# Side-chain swaps in a nanobody against a stress-response barrel protein

The target is a stress-response A/B barrel domain-containing protein from Thermothelomyces: MPVLQRDTLFKLAGGNKQDRDRLIEAYQVLAREARKDGKPYIADVEVRPLLDHKASQGYTLRARTSFASAEDMRYFDSECPAHKALKERVMSLGSVLAPPLVLVTELEESV

The starting binder is a 113-residue nanobody: EVQLVESGGGVVQPGGSLRLSCVASRINLKDNAMAWYRQTPGNQRDWLATIDTKSGTKYADSVKGRFTVSRDNAKNTVYLQMNSLRPEDTALYYCRDYFSPYWGQGTLVTVSS

The site combines the target's helical Lys84, Lys87, Val90 and Met91, a loop from Val96 to Pro100, and strand residues Arg6 and Val102. All three binder CDRs and two framework residues contact it. Numbering is sequential along each chain, with no antibody scheme applied.

Every structure and binding effect here comes from computation, not experiment. Each mutant is built on the reference, the best design so far, and compared with it.

## Phe99Leu

With Phe99Leu in CDR3, the binder is predicted to bind about as strongly as the reference. Phe99 lies against the target's Lys87, Val90 and Met91, and its backbone hydrogen-bonds to target Arg6. Leucine keeps that bond and trades Met91 for the target's Phe10 and Pro100, so a smaller hydrophobe seems adequate. The reference keeps phenylalanine.

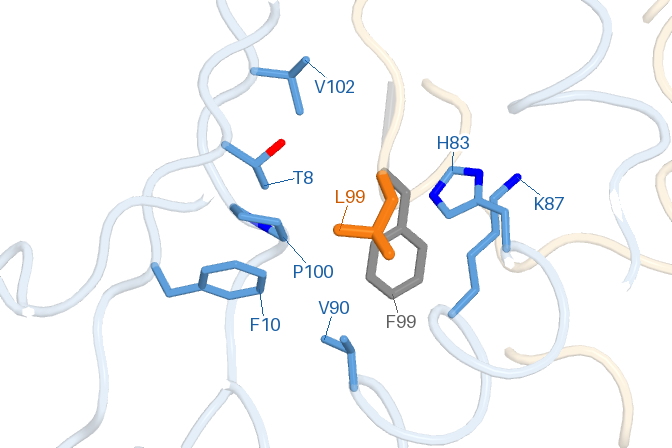
Phe99Leu near target Phe10, Lys87, Val90 and Pro100, with the old side chain gray, the new one orange and target residues blue. Throughout, dashed lines are the polar contacts of just the one model drawn; only those that persist from model to model count as bonds in the text.

## Tyr102Phe

Tyr102Phe is expected to leave the complex essentially unchanged. This CDR3 tyrosine only grazes target Asp77, and phenylalanine makes no lasting contact. The hydroxyl apparently contributes little, and the swap is not kept.

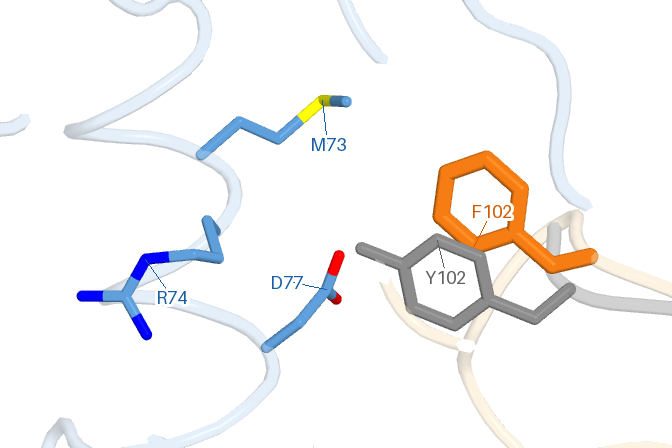
Tyr102Phe near target Met73, Arg74 and Asp77.

## Tyr98Arg

The binder carrying Tyr98Arg falls far short of the reference in predicted binding. In CDR3, Tyr98 rests on the target's Met91, Ala98, Pro99 and Pro100 and hydrogen-bonds to the loop backbone. The mutant cannot be placed reliably, plausibly because a flexible, charged side chain suits this nonpolar surface poorly.

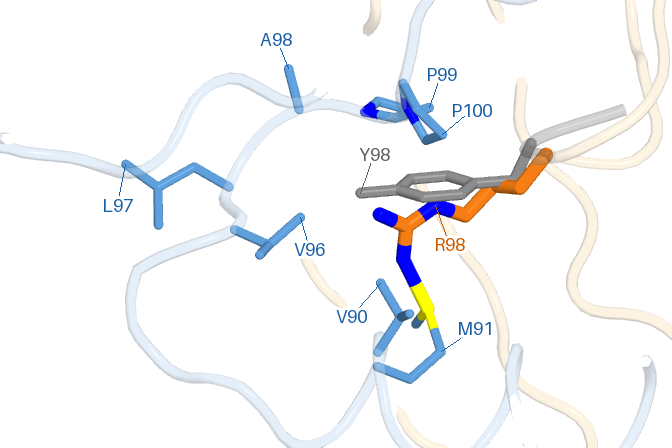
Tyr98Arg beside target Met91 and the loop from Val96 to Pro100.

## Lys58Trp and Phe99Gly

Modelling Lys58Trp with Phe99Gly suggests much poorer binding. Lys58, in CDR2, normally hydrogen-bonds to the backbone of target Val96 and leans on Leu97. Tryptophan removes that amine, while glycine leaves no side chain to cover the target helix. No convincing pose emerges, and either swap could be responsible.

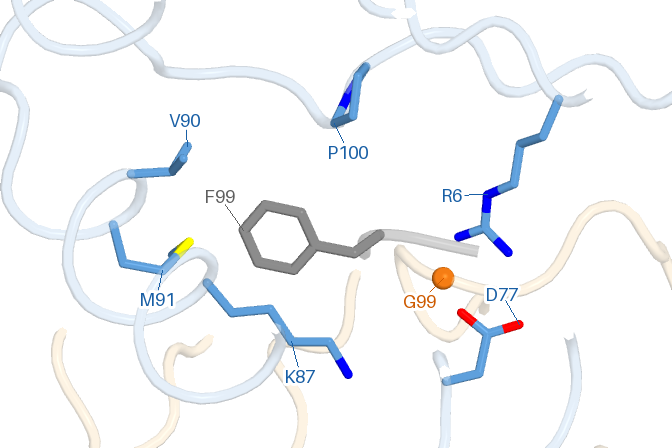
Phe99Gly overlaid on the reference pose, near target Lys87, Val90 and Met91.

## Asp52Leu and Phe99Glu

Against the target, the Asp52Leu, Phe99Glu form is predicted to perform worse than the reference. Leu52 in CDR2 touches target Met91, as aspartate did. Glu99 gains a salt bridge to target Arg6 and a hydrogen bond to His83 but leaves Val90 and Met91. CDR1 also loses its bonds to the target's Lys84 and Lys87. The new polar contacts seem not to repay these losses.

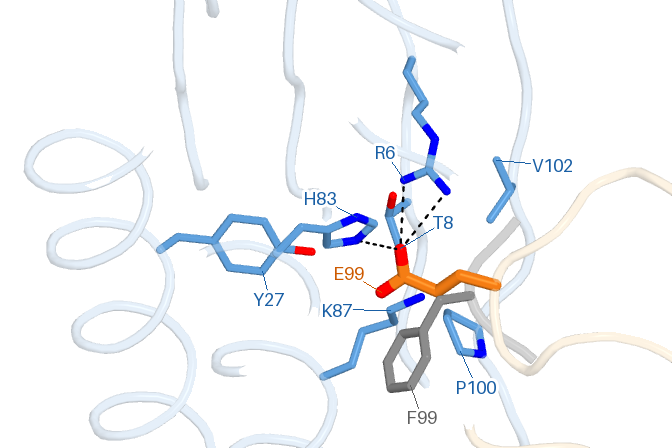
Phe99Glu near target Arg6, His83, Lys87 and Pro100.

## Asn28Asp, Lys58Leu, Ser100Gly and Pro101Gln

The mutant combining Asn28Asp, Lys58Leu, Ser100Gly and Pro101Gln is computed to bind far more weakly. Asn28 in CDR1 and Ser100 in CDR3 have little or no target contact, whereas Lys58 holds the target loop and Pro101 sits on target Val102. Adding glycine and removing proline could also loosen CDR3, but the pose is too uncertain to identify a cause.

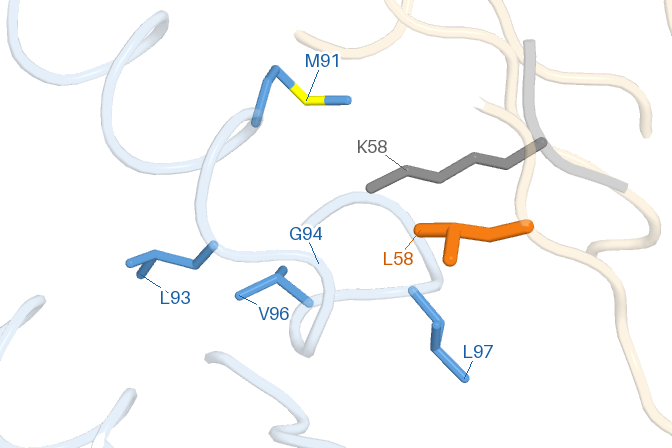
Lys58Leu near target Met91, Val96 and Leu97.

## Ile27Leu and Pro101Ser

With Ile27Leu and Pro101Ser, predicted binding stays level with the reference. Position 27 in CDR1 has no stable contact either way. Ser101 gives up the packing on target Val102, and the bonds from the binder's Asp31 and Asn32 to the target's Lys84 and Lys87 disappear. These contacts look dispensable, though neither swap is carried forward.

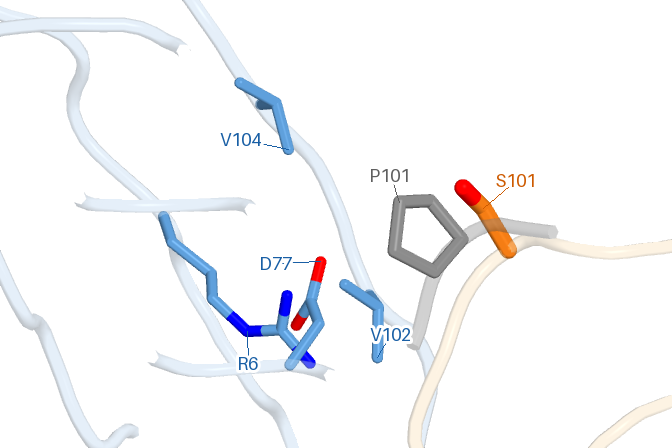
Pro101Ser near target Val102 and Val104.

## Arg96Tyr and Tyr98Arg

Arg96Tyr together with Tyr98Arg is expected to weaken the complex greatly. These CDR3 swaps replace the arginine that hydrogen-bonds to the backbone of target Pro100 and the ring that covers the target loop. No dependable pose results. Tyr98Arg does similar damage alone, so all we learn is that Tyr96 does not rescue it.

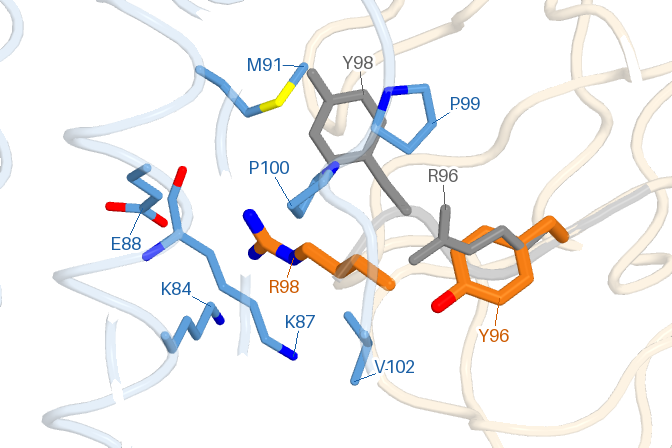
Arg96Tyr and Tyr98Arg overlaid on the reference pose, near target Met91, Pro99 and Pro100.

## Thr50Ile

The binder carrying Thr50Ile outperforms the reference in predicted binding. Thr50, in CDR2, merely brushes the target's Met91, Leu97 and Pro99, while isoleucine packs against Pro99. Binder Pro101 also reaches target Val104, although a few other contacts with the target loop lapse. The larger hydrophobe probably fills the space better in this pose, and this mutant becomes the reference.

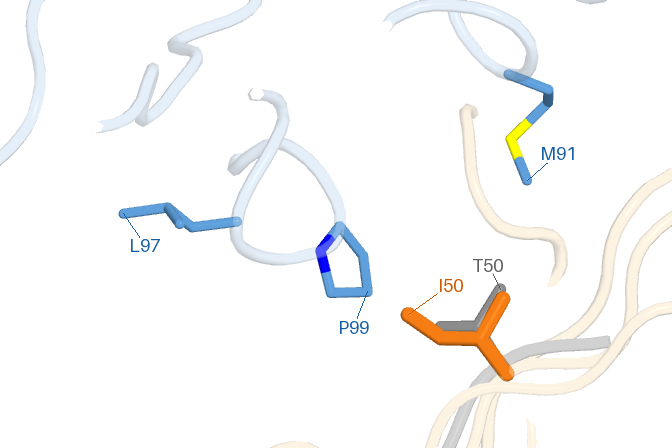
Thr50Ile near target Met91, Leu97 and Pro99.

## Phe99Trp

Modelling Phe99Trp suggests poorer binding. Tryptophan retains the contacts of phenylalanine and adds the target's Phe10 and Leu86, so the contacts do not explain the decline. Touching more of the target is no guarantee of a better fit.

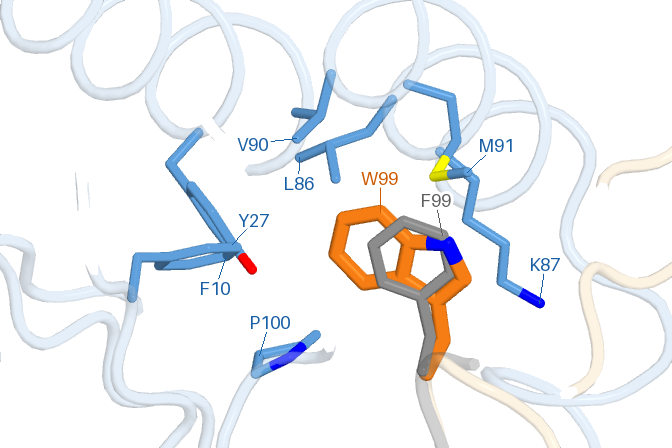
Phe99Trp among target Phe10, Leu86, Lys87, Val90 and Met91.

## Arg96Phe

The Arg96Phe form is predicted to perform far worse than the reference. Phenylalanine cannot donate the hydrogen bond to the backbone of target Pro100 and finds no other partner. Binder Phe99 also slips from target Met91 toward Phe10, suggesting that the arginine helps seat CDR3.

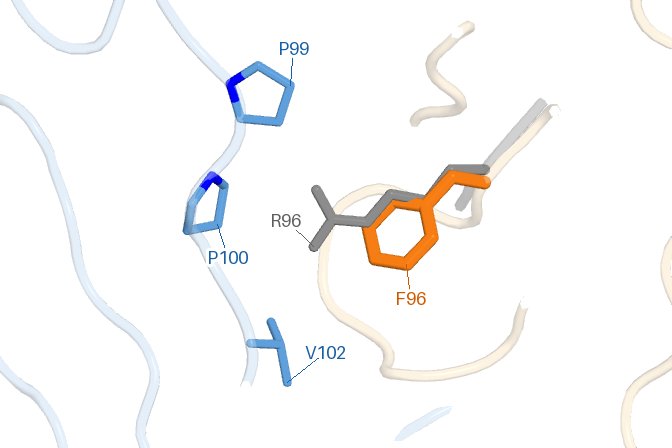
Arg96Phe near target Pro99, Pro100 and Val102.

## Tyr98Phe

The Tyr98Phe mutant and the reference are computed to bind about equally. The hydrogen bond to the backbone of target Ala98 goes, but the ring packs on that residue and stays on the target's Met91, Pro99 and Pro100. The ring seems to matter more than the hydroxyl. The reference is unchanged.

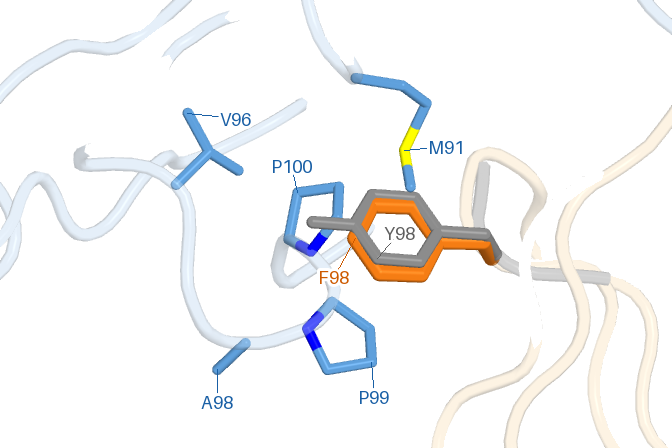
Tyr98Phe beside target Met91, Ala98, Pro99 and Pro100.

## Tyr98Phe and Phe99Trp

With both Tyr98Phe and Phe99Trp, the binder is predicted to bind more weakly than the reference. Each ring makes the same contacts as in its single mutant. Since Phe98 alone is neutral and Trp99 alone is unfavorable, tryptophan is the likely cost in this setting.

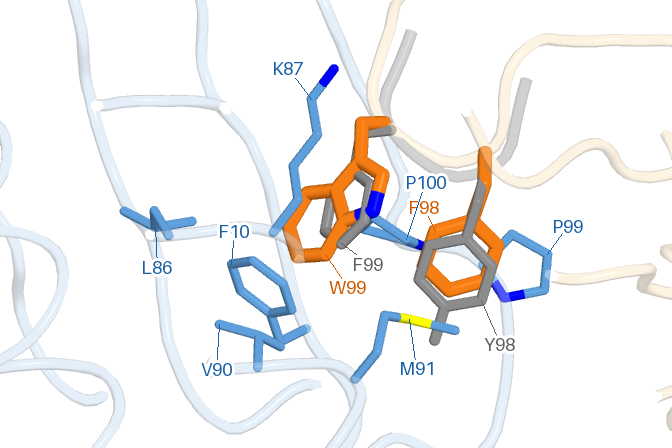
Tyr98Phe and Phe99Trp near target Phe10, Leu86, Met91 and Pro99.

## Ala33Leu and Phe99Ile

Ala33Leu with Phe99Ile is expected to weaken the complex. In CDR1, Leu33 extends beyond target Met91 to Lys87 and Glu88. Ile99 trades target Met91 for Pro100, which binder Tyr98 no longer touches. Extra bulk at 33 or the branching of isoleucine may disturb the neighboring ring, but the two effects cannot be separated.

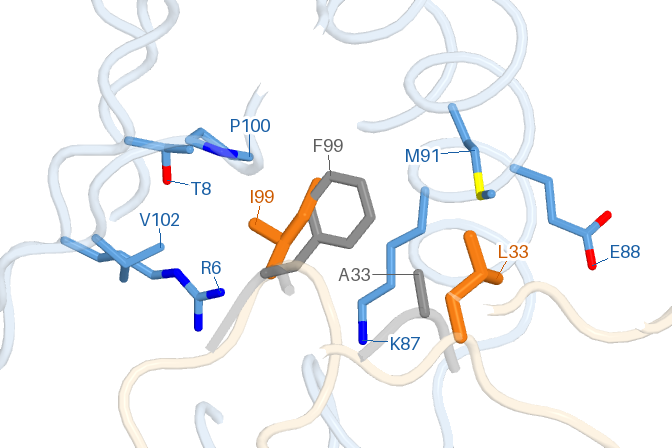
Ala33Leu and Phe99Ile near target Lys87, Glu88, Met91 and Pro100.

## Ser100Glu and Pro101Tyr

The binder carrying Ser100Glu and Pro101Tyr falls far below the reference in predicted binding. Glu100 forms salt bridges with the target's Arg6 and Lys87 but puts a negative charge beside target Asp77, where serine sat. Tyr101 touches the target's Val102 and Val104, as proline did. Charge repulsion or a reshaped CDR3 could outweigh the new bridges.

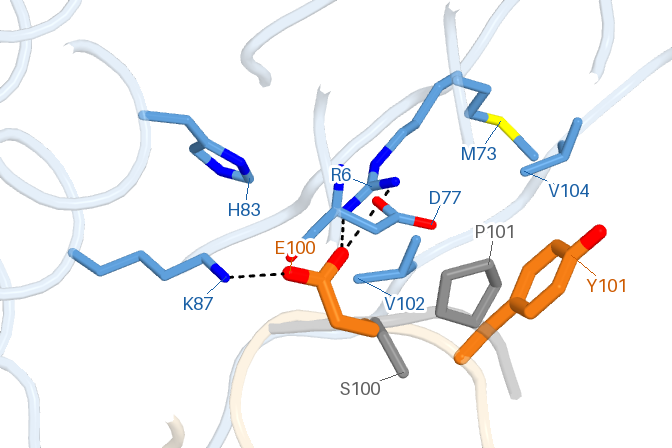
Ser100Glu and Pro101Tyr near target Arg6, Asp77, Lys87, Val102 and Val104.

## Tyr98Glu

Modelling Tyr98Glu suggests much poorer binding. Glutamate still reaches the target's Met91, Pro99 and Pro100 but loses the hydrogen bond to Ala98. Phenylalanine gives up that bond harmlessly, so the likelier problem is replacing a ring with a charge on a nonpolar patch, as with arginine.

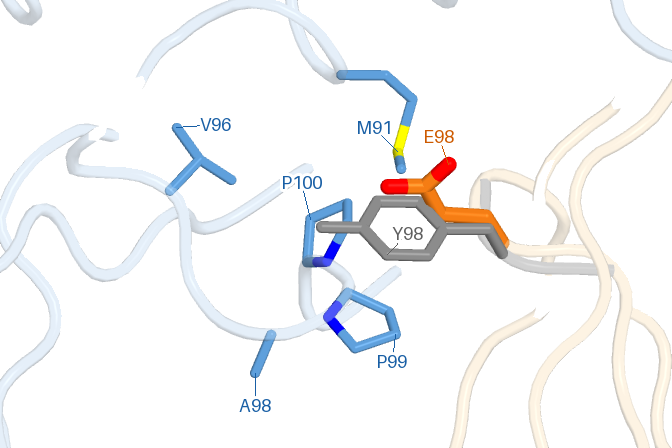
Tyr98Glu beside target Met91, Ala98, Pro99 and Pro100.

## Ile50Thr, Thr53Arg, Tyr98Phe and Phe99Trp

The form combining Ile50Thr, Thr53Arg, Tyr98Phe and Phe99Trp is predicted to perform better than the reference, and replaces it. The pose shifts. Restored Thr50 hydrogen-bonds to the backbone of target Leu97, and CDR2 position 53, previously out of contact, forms a salt bridge with target Glu88. Binder Lys58 gains a bond to the backbone of target Met91, while CDR1 releases the target's Lys84 and Lys87.

Phe98 stays on the target loop, and Trp99 loses the bond to target Arg6 but spans Phe10, Lys87, Val90, Met91 and Pro100. These two swaps are unfavorable as a pair in the earlier pose, so one or both CDR2 changes probably let them sit differently.

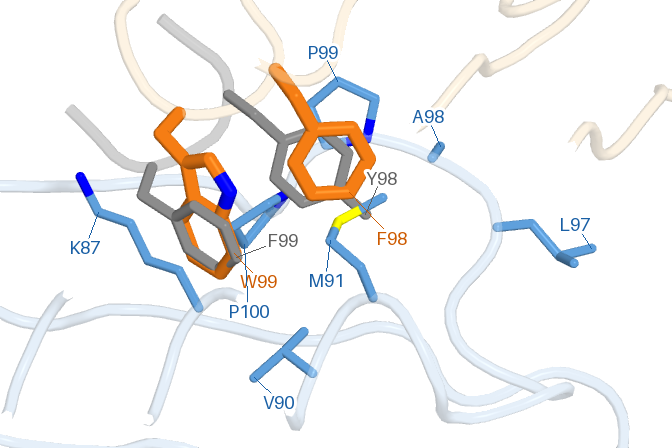
Tyr98Phe and Phe99Trp near target Lys87, Val90, Met91, Pro99 and Pro100.

## Ala33Asp and Gly56Asn

The Ala33Asp, Gly56Asn mutant is computed to bind more tightly than the reference, and both swaps are carried forward. Asp33 touches target Met91, as alanine did, and position 56 in CDR2 remains out of contact. Binder Arg53 even loses its salt bridge to target Glu88. The contacts leave this gain unexplained.

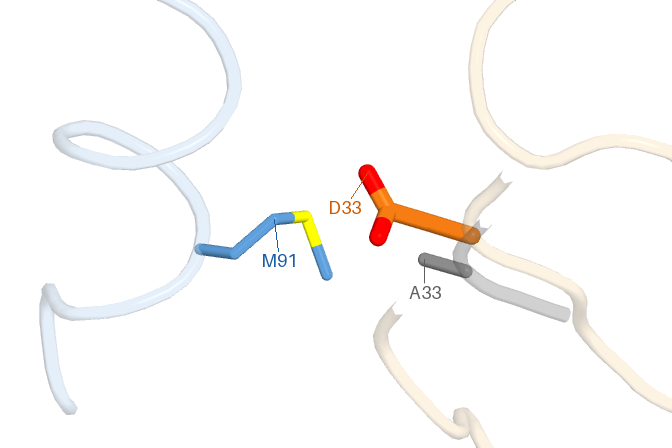
Ala33Asp beside target Met91.

## Ala35Tyr, Lys58Phe, Phe98Leu and Trp99Leu

With Ala35Tyr, Lys58Phe, Phe98Leu and Trp99Leu, predicted binding is far weaker than for the reference. Tyrosine may crowd target Pro99, where Ala35 of CDR1 fits. Phe58 cannot reproduce the lysine's bonds to the target backbone, and both CDR3 rings give way to smaller side chains. No credible pose remains, and no single swap can be blamed.

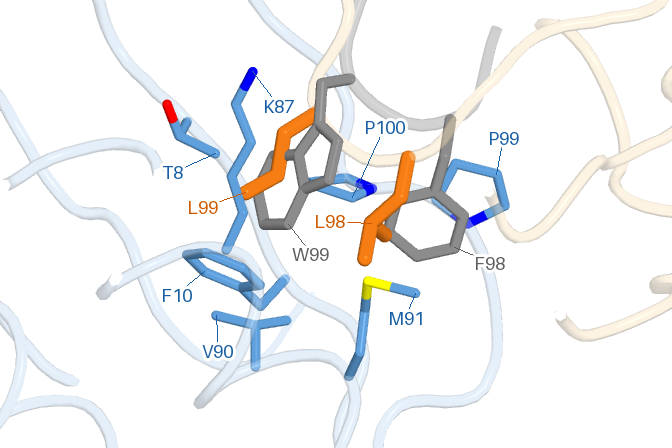
Phe98Leu and Trp99Leu near target Phe10, Val90, Met91 and Pro99.

## What the target wants from a binder

The best design overall is the Ala33Asp, Gly56Asn mutant: EVQLVESGGGVVQPGGSLRLSCVASRINLKDNDMAWYRQTPGNQRDWLATIDRKSNTKYADSVKGRFTVSRDNAKNTVYLQMNSLRPEDTALYYCRDFWSPYWGQGTLVTVSS

It also differs from the start by Thr53Arg, Tyr98Phe and Phe99Trp. Its interface is confidently modelled, and its predicted binding is far better than that of the starting nanobody.

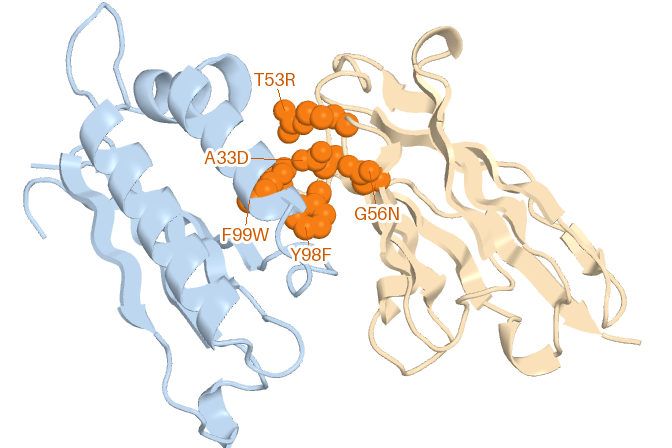
The whole final complex, with the target pale blue, the binder pale orange and side chains that differ from the start as orange spheres.

The predictions favor hydrophobic cover for the target's Met91 and its loop from Val96 to Pro100. Binder position 98 does best with an aromatic ring, either tyrosine or phenylalanine. Position 99 suits a sizable hydrophobe: phenylalanine or leucine in the starting pose, and tryptophan only alongside the CDR2 changes. The binder's Ala35, Tyr37 and Trp47 complete the packing on the loop.

Polar groups appear useful where they meet the target's backbone, as Thr50 and Lys58 do in the final pose, although isoleucine at 50 is favored in the earlier one. Lys58 is worth keeping, with the caveat that it is only ever replaced alongside other swaps. So is Arg96, which ends up packed on target Pro99.

The predictions argue against a charge at binder position 98, a ring at 96 and an acid near target Asp77, the last seen only in a double mutant. Salt bridges alone are a poor guide, since mutants that gain them can fare worse and mutants that lose them can fare better.